# Mutating a minibinder against thioredoxin

The target was thioredoxin from Acholeplasmataceae.

Target sequence: MSNEKQIEDIISKNKNLILIFVKGTNCGVCHAVENRINSTFQNLYPTLDIHYLEIDNSPMFRGQHLIFTIPTLLLFYENVEIHRESRIIDFHRLNKMIKRLI

Starting binder sequence: QSLKYLYKYLLRRFFQLLGDMDDDEEEYAERLLEDFKTAYAQGDEPLAIYFAKQAEKYLNFIRRMRRRRRRRKKNNQ

Backbone model:
């Protein structure tokens, strides 16, 4: 099962908050944001389900969720997209939203 | 025509739930409804249906959170 198909399955079955981060190989901003997700949210919220997708390897996810740019960060709760941010990621807003739902 | 009714229906639901949303939730719901309206005005029916479905799912999420918050409040008294 490909990674994008595994993530769609996780979204459909997960009853808790999921963070999906869509990135690319030649994207310096993506690397910096990924590092910050790992260094802050993974430690602050150990129950937060965090997954990463490479945009070039995720054509179905890209089309299904209308991903136009990278980085793109999505929050899903109970199979519902409840938030997204693209290119410039507001970690203060994200932290507030995550804290409210965990 | 039917999409016009769907937009009005979703807008009514939005206002019914407005008191149950914080500023960020309200902004996200408004963006979905605006994207629906814009796609409809452009004649892009598949895209309009996509945003309408997302908006409906989101408003249903807000309604579920309202019910859970009410139950949690009772249990914590």
């Amino acid at each position: 099962m490909s990674n994008e198909k595994q993530i769609e399955d996780i979204i459909s079955k997960n009853k808790n908050l999921i963070l999906i981060f869509v990135k690319g190989t030649n994207c310096g901003v993506c690397h910096a944001v990924e590092n910050r997700i790992n260094s802050t949210f993974q430690n602050l919220y150990p129950t937060l389900d965090i997954h990463y997708l490479e945009i070039d390897n995720s054509p179905m996810f890209r089309g299904q969720h209308l991903i136009f740019t990278i980085p793109t960060l999505l929050l899903f709760y109970e199979n519902v997209e409840i938030h997204r941010e693209s290119r410039i990621i507001d970690f203060h807003r994200l932290n507030k939203m995550i804290k409210r739902l965990i | 025509q039917s999409l016009k009714y769907l937009y009005k229906y979703l807008l009514r639901r939005f206002f019914q739930l407005l008191g149950d949303m914080d500023d960020d939730e309200e902004e996200y719901a408004e963006r979905l409804l605006e994207d629906f309206k814009t796609a409809y005005a452009q004649g892009d029916e598949p895209l309009a249906i996509y945003f309408a479905k997302q908006a409906e799912k989101y408003l249903n999420f807000i309604r579920r959170m309202r019910r859970r918050r009410r139950r949690r409040k009772k249990n914590n008294q």

All structures and binding effects described here were predicted by computation, and none is an experimental finding.

## Round 1: Tyr28Val + Tyr50Trp

Tyr28, in the binder's second helix, hydrogen-bonded to target Glu81 and lay against the strand from Glu81 to His83. Tyr50, in the third helix, rested on target Leu66. With both mutations, predicted binding fell sharply from that of the starting design, which remained the baseline.

Trp50 added contacts with target Gln64 and His65, but Val28 only grazed the strand. Valine was probably too short to replace the ring, although tryptophan may have shared the blame.

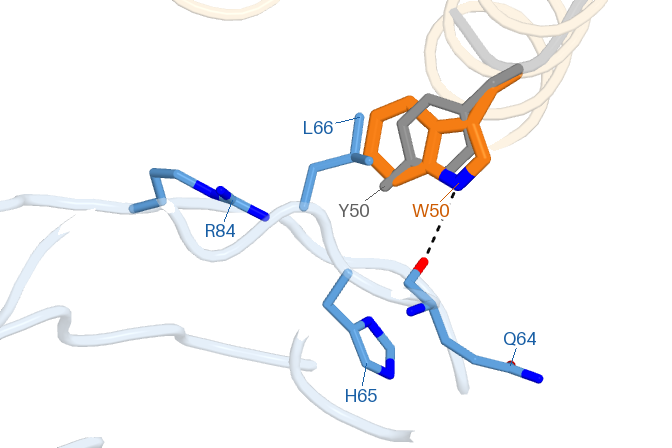
Tyr50Trp beside target Gln64, His65 and Leu66, with the old side chain in gray, the new one in orange and target residues in blue. In every panel, a dashed line is a polar contact in that particular model; some don't hold up in repeat predictions, and the text doesn't count them.

## Round 2: Glu25Leu + Tyr50Leu

Binder Glu25 formed a salt bridge with target Arg100, while Tyr50 covered target Leu66. The mutant complex was predicted to be far looser than the baseline.

Leu25 lay against target Met97 and Arg100, and Leu50 still reached Leu66. These nonpolar contacts apparently could not replace a charge pair and an aromatic ring.

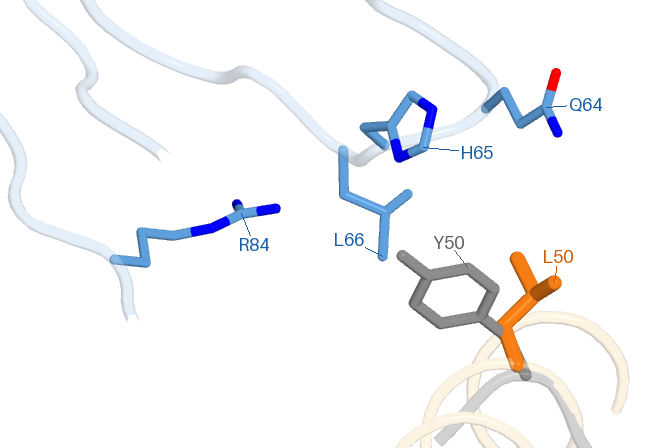
Tyr50Leu with target Gln64, His65 and Leu66.

## Round 3: Asp22Gln + Asp24Tyr + Phe61Ile

Asp22, in a binder loop, paired with target Arg100, and Asp24 with target Arg93 and Lys96. Binder Phe61 sat against target Tyr77, Ile82 and Leu101. With these mutations in place, predicted binding was much weaker.

No reliable binding arrangement emerged. Removing acids opposite a basic helix was a plausible cause, as was introducing a β-branched residue into the binder's helix.

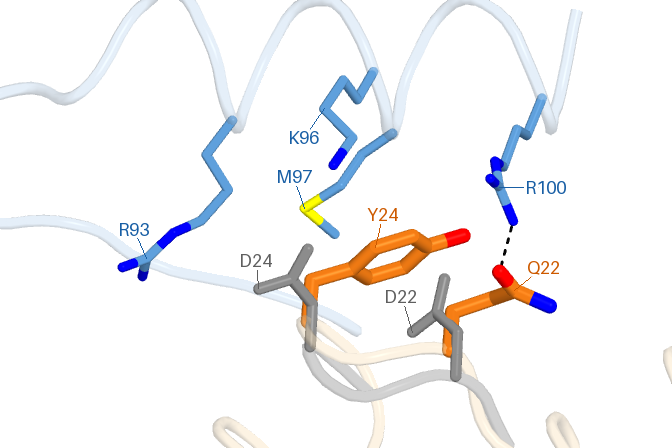
Asp24Tyr and Asp22Gln with target Arg93, Lys96 and Arg100.

## Round 4: Tyr58Trp + Arg69Glu

Binder Tyr58 contacted target Ile82, and Arg69 lay near the like charge of target Arg100. Making these mutations lowered predicted binding greatly.

The variant could not be placed with confidence. Reversing the charge should in principle have relieved repulsion, so the bulkier tryptophan was a suspect, but neither mutation was tested alone.

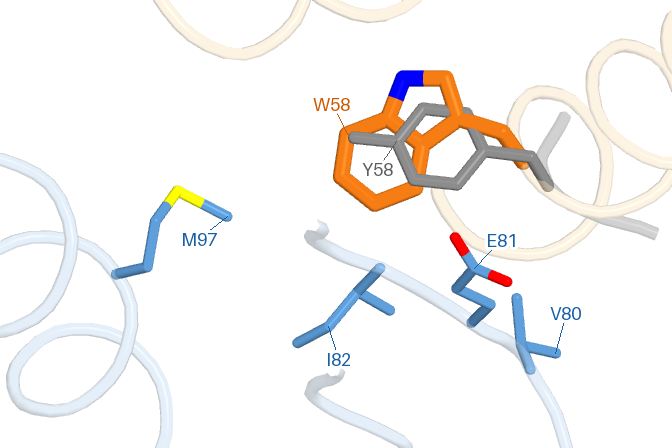
Tyr58Trp with target Val80, Glu81 and Ile82.

## Round 5: Tyr50Met + Phe61Gly + Arg64Gln

Binder Tyr50 and Phe61 covered nonpolar patches around target Leu66 and Ile82, and Arg64 paired with target Glu78. The resulting complex was expected to be much looser than the baseline.

Its geometry was uncertain. Glycine removes a side chain and destabilizes helices, while glutamine cannot form a salt bridge, so several losses may have combined.

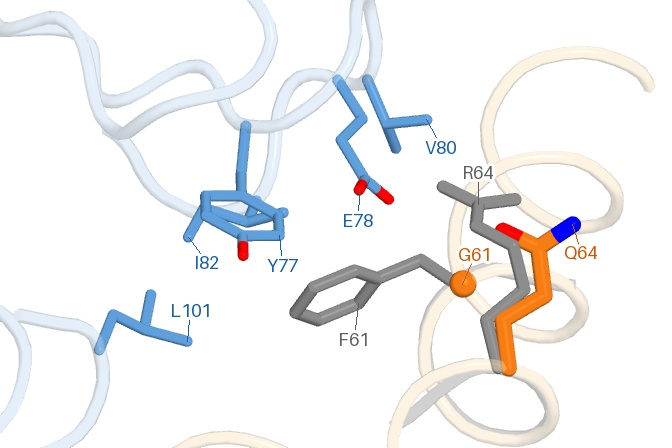
Phe61Gly and Arg64Gln, laid onto the earlier design's pose, with target Tyr77, Glu78 and Ile82.

## Round 6: Arg31Lys + Tyr50Leu + Lys57Arg

Binder Arg31 brushed target Arg84, and Tyr50 touched Leu66. Binder Lys57 lay on target Val80 and hydrogen-bonded to the Asn79 backbone. With these substitutions, modelled binding was far weaker.

Leu50 and Arg57 preserved their contacts, but Lys31 made no lasting one, and binder Met65 left target Tyr77. These small shifts did not readily explain so large a drop, though leucine at 50 had again accompanied one.

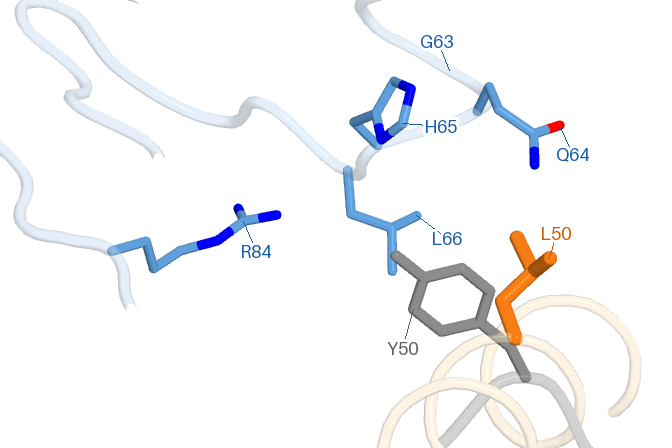
Tyr50Leu with target Gln64, His65, Leu66 and Arg84.

## Round 7: Tyr50Phe + Phe61Leu

Binder Tyr50 rested on target Leu66, and Phe61 on target Tyr77, Ile82 and Leu101. These mutations raised predicted binding, and the variant became the baseline.

Phe50 touched target His65 as well as Leu66. Leu61 kept Tyr77 and shifted toward Glu78 and Val80, while binder Lys57 lost its hydrogen bond. Both side chains may have fitted more snugly, but their contributions could not be separated.

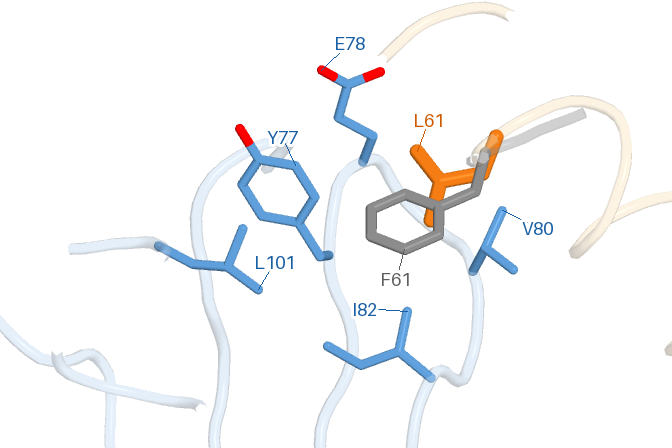
Phe61Leu with target Tyr77, Glu78, Val80, Ile82 and Leu101.

## Round 8: Asp24Asn + Glu25Asp + Phe51Leu

Binder Asp24 paired with target Arg93 and Lys96, Glu25 paired with Arg100, and Phe51 skimmed Leu66. The mutant complex was computed to be far looser than the new baseline.

Asp25 retained its salt bridge, but Asn24 offered only a hydrogen bond to target Arg93, and Leu51 lost touch with the target. The missing charge and ring were both plausible costs.

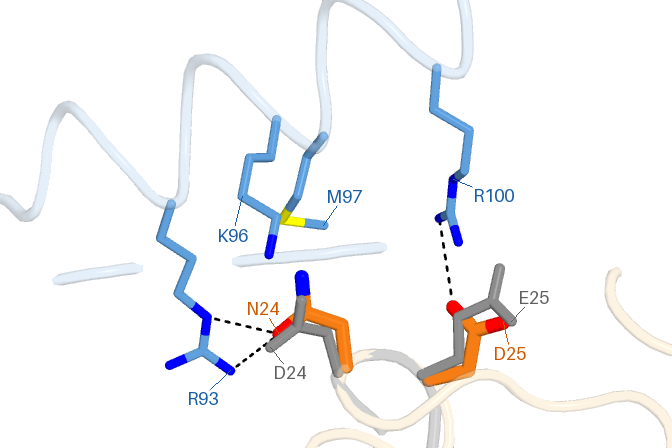
Asp24Asn and Glu25Asp with target Arg93, Lys96 and Arg100.

## Round 9: Leu47Thr + Lys57Ile

Binder Leu47 lightly touched target Leu66, and Lys57 lay on target Val80. With both replaced, predicted binding was much weaker.

The new residues kept those contacts, although binder Leu61 lost target Tyr77. Threonine and isoleucine are both β-branched and may have disturbed the third helix.

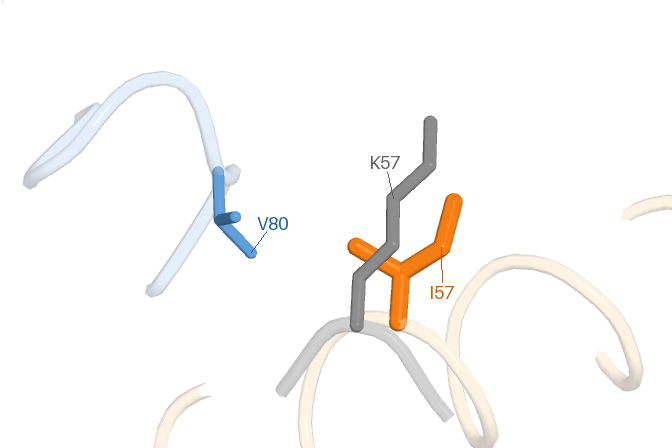
Lys57Ile with target Val80.

## Round 10: Asp22Tyr + Gln54Tyr + Met65Leu

Binder Asp22 formed a salt bridge with target Arg100, Gln54 grazed Glu81, and Met65 contacted Tyr77. Introducing these mutations reduced predicted binding.

Tyr54 gained a hydrogen bond to target Glu81, and Leu65 kept Tyr77. However, Tyr22 merely leaned on Arg100, and binder Asp24 abandoned target Arg93 and Lys96 for that arginine. The disrupted charge network probably outweighed the gain.

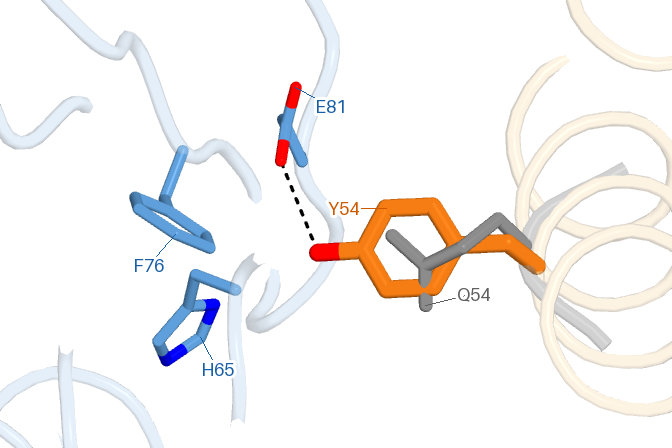
Gln54Tyr with target His65, Phe76 and Glu81.

## Round 11: Lys57Arg + Leu61Val + Arg64Gln

Binder Lys57 touched target Val80, Leu61 touched Tyr77, Glu78 and Val80, and Arg64 paired with Glu78. The complex bearing these mutations was predicted to be much looser.

No dependable pose was found. Shortening residue 61 while neutralizing residue 64 may have undermined neighbouring contacts together.

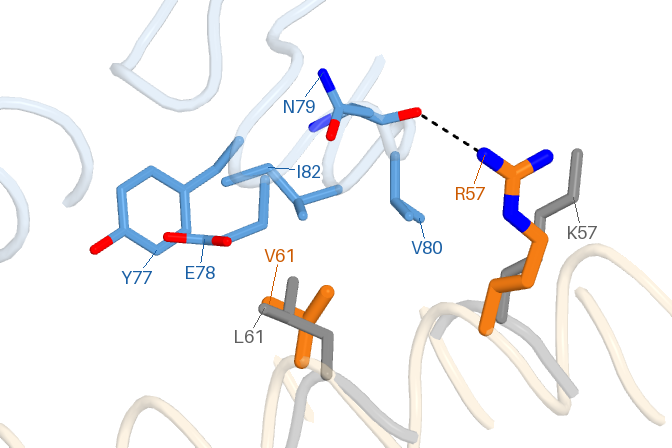
Leu61Val and Lys57Arg with target Tyr77, Glu78 and Val80.

## Round 12: Glu27Ala + Tyr28Phe + Glu45Val

Binder Glu27 paired with target Arg93, Tyr28 hydrogen-bonded to Glu81 while covering its strand, and Glu45 had no persistent partner. With these mutations, predicted binding was about the same, and the baseline was retained.

Phe28 still covered target Glu81 to His83 without the hydrogen bonds, suggesting that the ring mattered more than the hydroxyl. Ala27 and Val45 made no stable contact, so the Glu27 salt bridge also appeared dispensable in this combination.

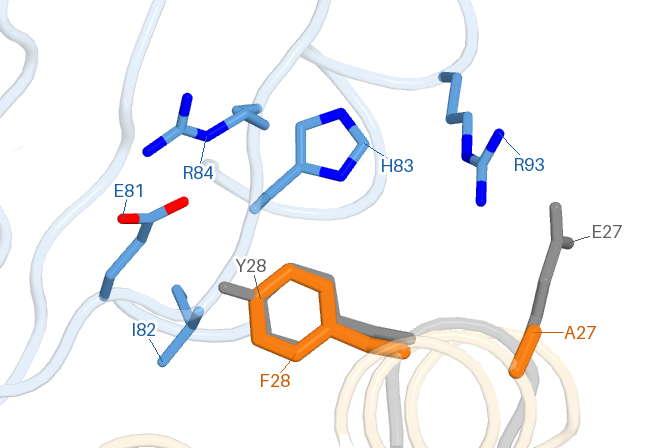
Tyr28Phe and Glu27Ala with target Glu81, Ile82, His83 and Arg93.

## Round 13: Asp22Glu + Glu25Asp + Arg64Lys

Binder Asp22 and Glu25 both paired with target Arg100, and Arg64 with target Glu78. On making these mutations, predicted binding went down.

Asp25 and Lys64 kept their salt bridges, whereas Glu22 touched Arg100 without forming one. Every charge was conserved, so side-chain length and shape probably mattered too.

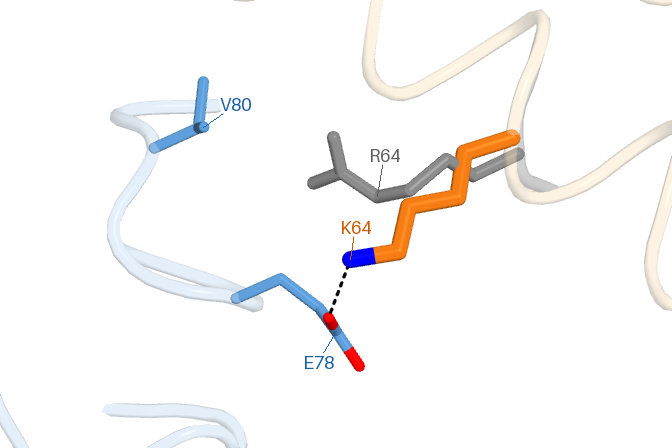
Arg64Lys with target Glu78 and Val80.

## Round 14: Tyr28Arg + Leu47Met + Gln54Ala

Binder Tyr28 covered target Glu81 to His83, while Leu47 and Gln54 only brushed Leu66 and Glu81, respectively. This variant's complex was expected to be far looser than the baseline.

Arg28 stayed on the strand and added a salt bridge to target Glu81, Met47 contacted Leu66, and Ala54 lost contact. The contacts alone did not explain the decline; a flexible arginine may have substituted poorly for a rigid ring.

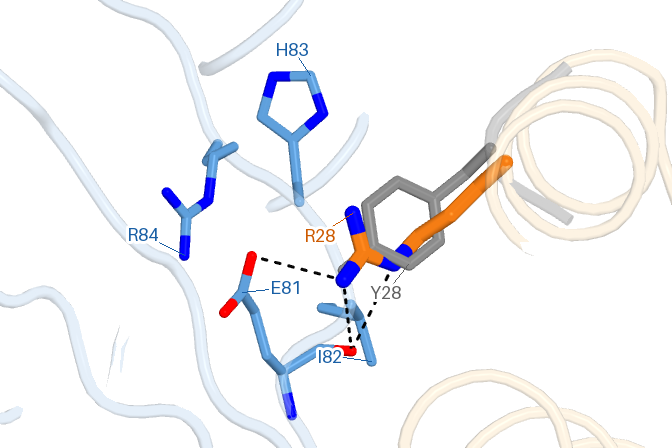
Tyr28Arg with target Glu81, Ile82 and His83.

## Round 15: Tyr40Ile + Leu47Ala + Phe51Tyr

Binder Tyr40 had no steady target partner, and Leu47 and Phe51 just reached target Leu66. With these mutations in place, predicted binding was stronger, and the variant became the baseline.

Tyr51 settled against Leu66, Ala47 remained marginal, and Ile40 stayed out of contact. A smaller residue one helical turn away may have made room for the ring at 51, though no mutation was isolated.

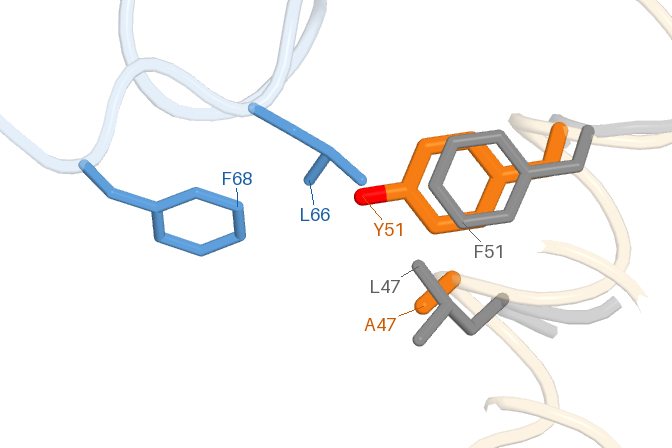
Phe51Tyr and Leu47Ala with target Leu66 and Phe68.

## Round 16: Ala47Met + Leu61Phe

Binder Ala47 skimmed target Leu66, and Leu61 contacted target Tyr77, Glu78 and Val80. These mutations lowered predicted binding.

Met47 reached target Phe68, while Phe61 kept Tyr77 but exchanged Glu78 and Val80 for Ile82. The result was consistent with a preference for leucine at 61, a small residue at 47, or both.

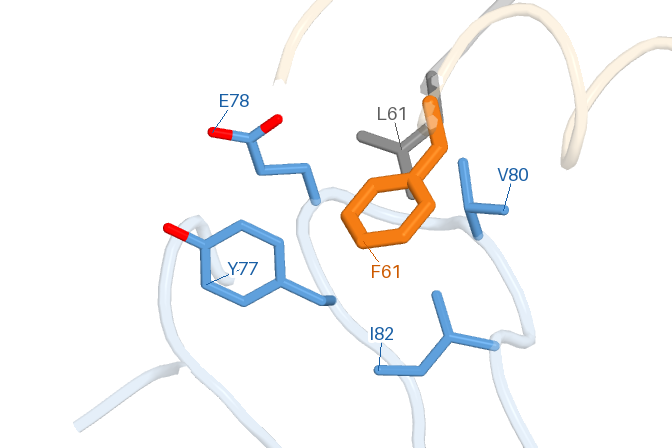
Leu61Phe with target Tyr77, Glu78, Val80 and Ile82.

## The final design

The best design came from round 15 and carried Tyr40Ile + Leu47Ala + Tyr50Phe + Phe51Tyr + Phe61Leu. It was predicted to bind far better than the starting design, with a confidently modelled interface.

Final binder sequence: QSLKYLYKYLLRRFFQLLGDMDDDEEEYAERLLEDFKTAIAQGDEPAAIFYAKQAEKYLNLIRRMRRRRRRRKKNNQ

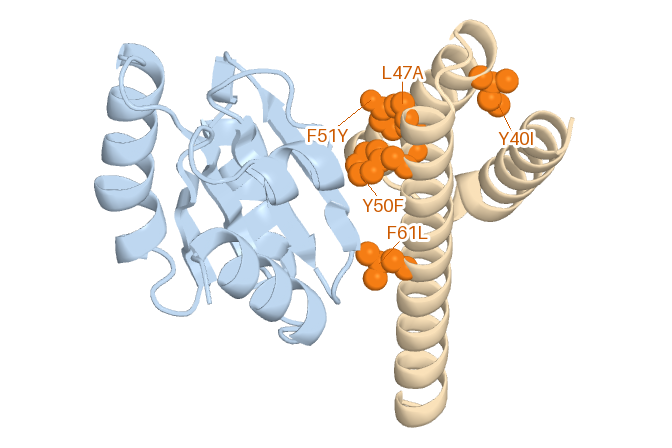
The whole final complex, with the target in pale blue, the binder in pale orange and side chains that differ from the start as orange spheres.

## What this target wants from a binder

The predictions favored aromatic rings over the target's Gln64 to Leu66 segment, supplied by binder Phe50 and Tyr51, with a small Ala47 nearby. Along target Tyr77 to His83, they favored tyrosine or phenylalanine at binder position 28 and leucine at 61, supported by Lys57, Tyr58 and Met65.

Complementary charges flanked this packing. Binder Asp22 and Asp24 faced target Arg93, Lys96 and Arg100, while binder Arg64 and Arg68 paired with target Glu78. Binder Glu27 contributed a seemingly less important salt bridge.

Because mutations were always combined, these preferences remain inferences. The predictions argued against removing the rings at binder positions 28 and 50, enlarging 50 or 58 to tryptophan, placing glycine or β-branched residues at 61, and replacing Asp22, Asp24, Glu25, Lys57 or Arg64, even with similar residues.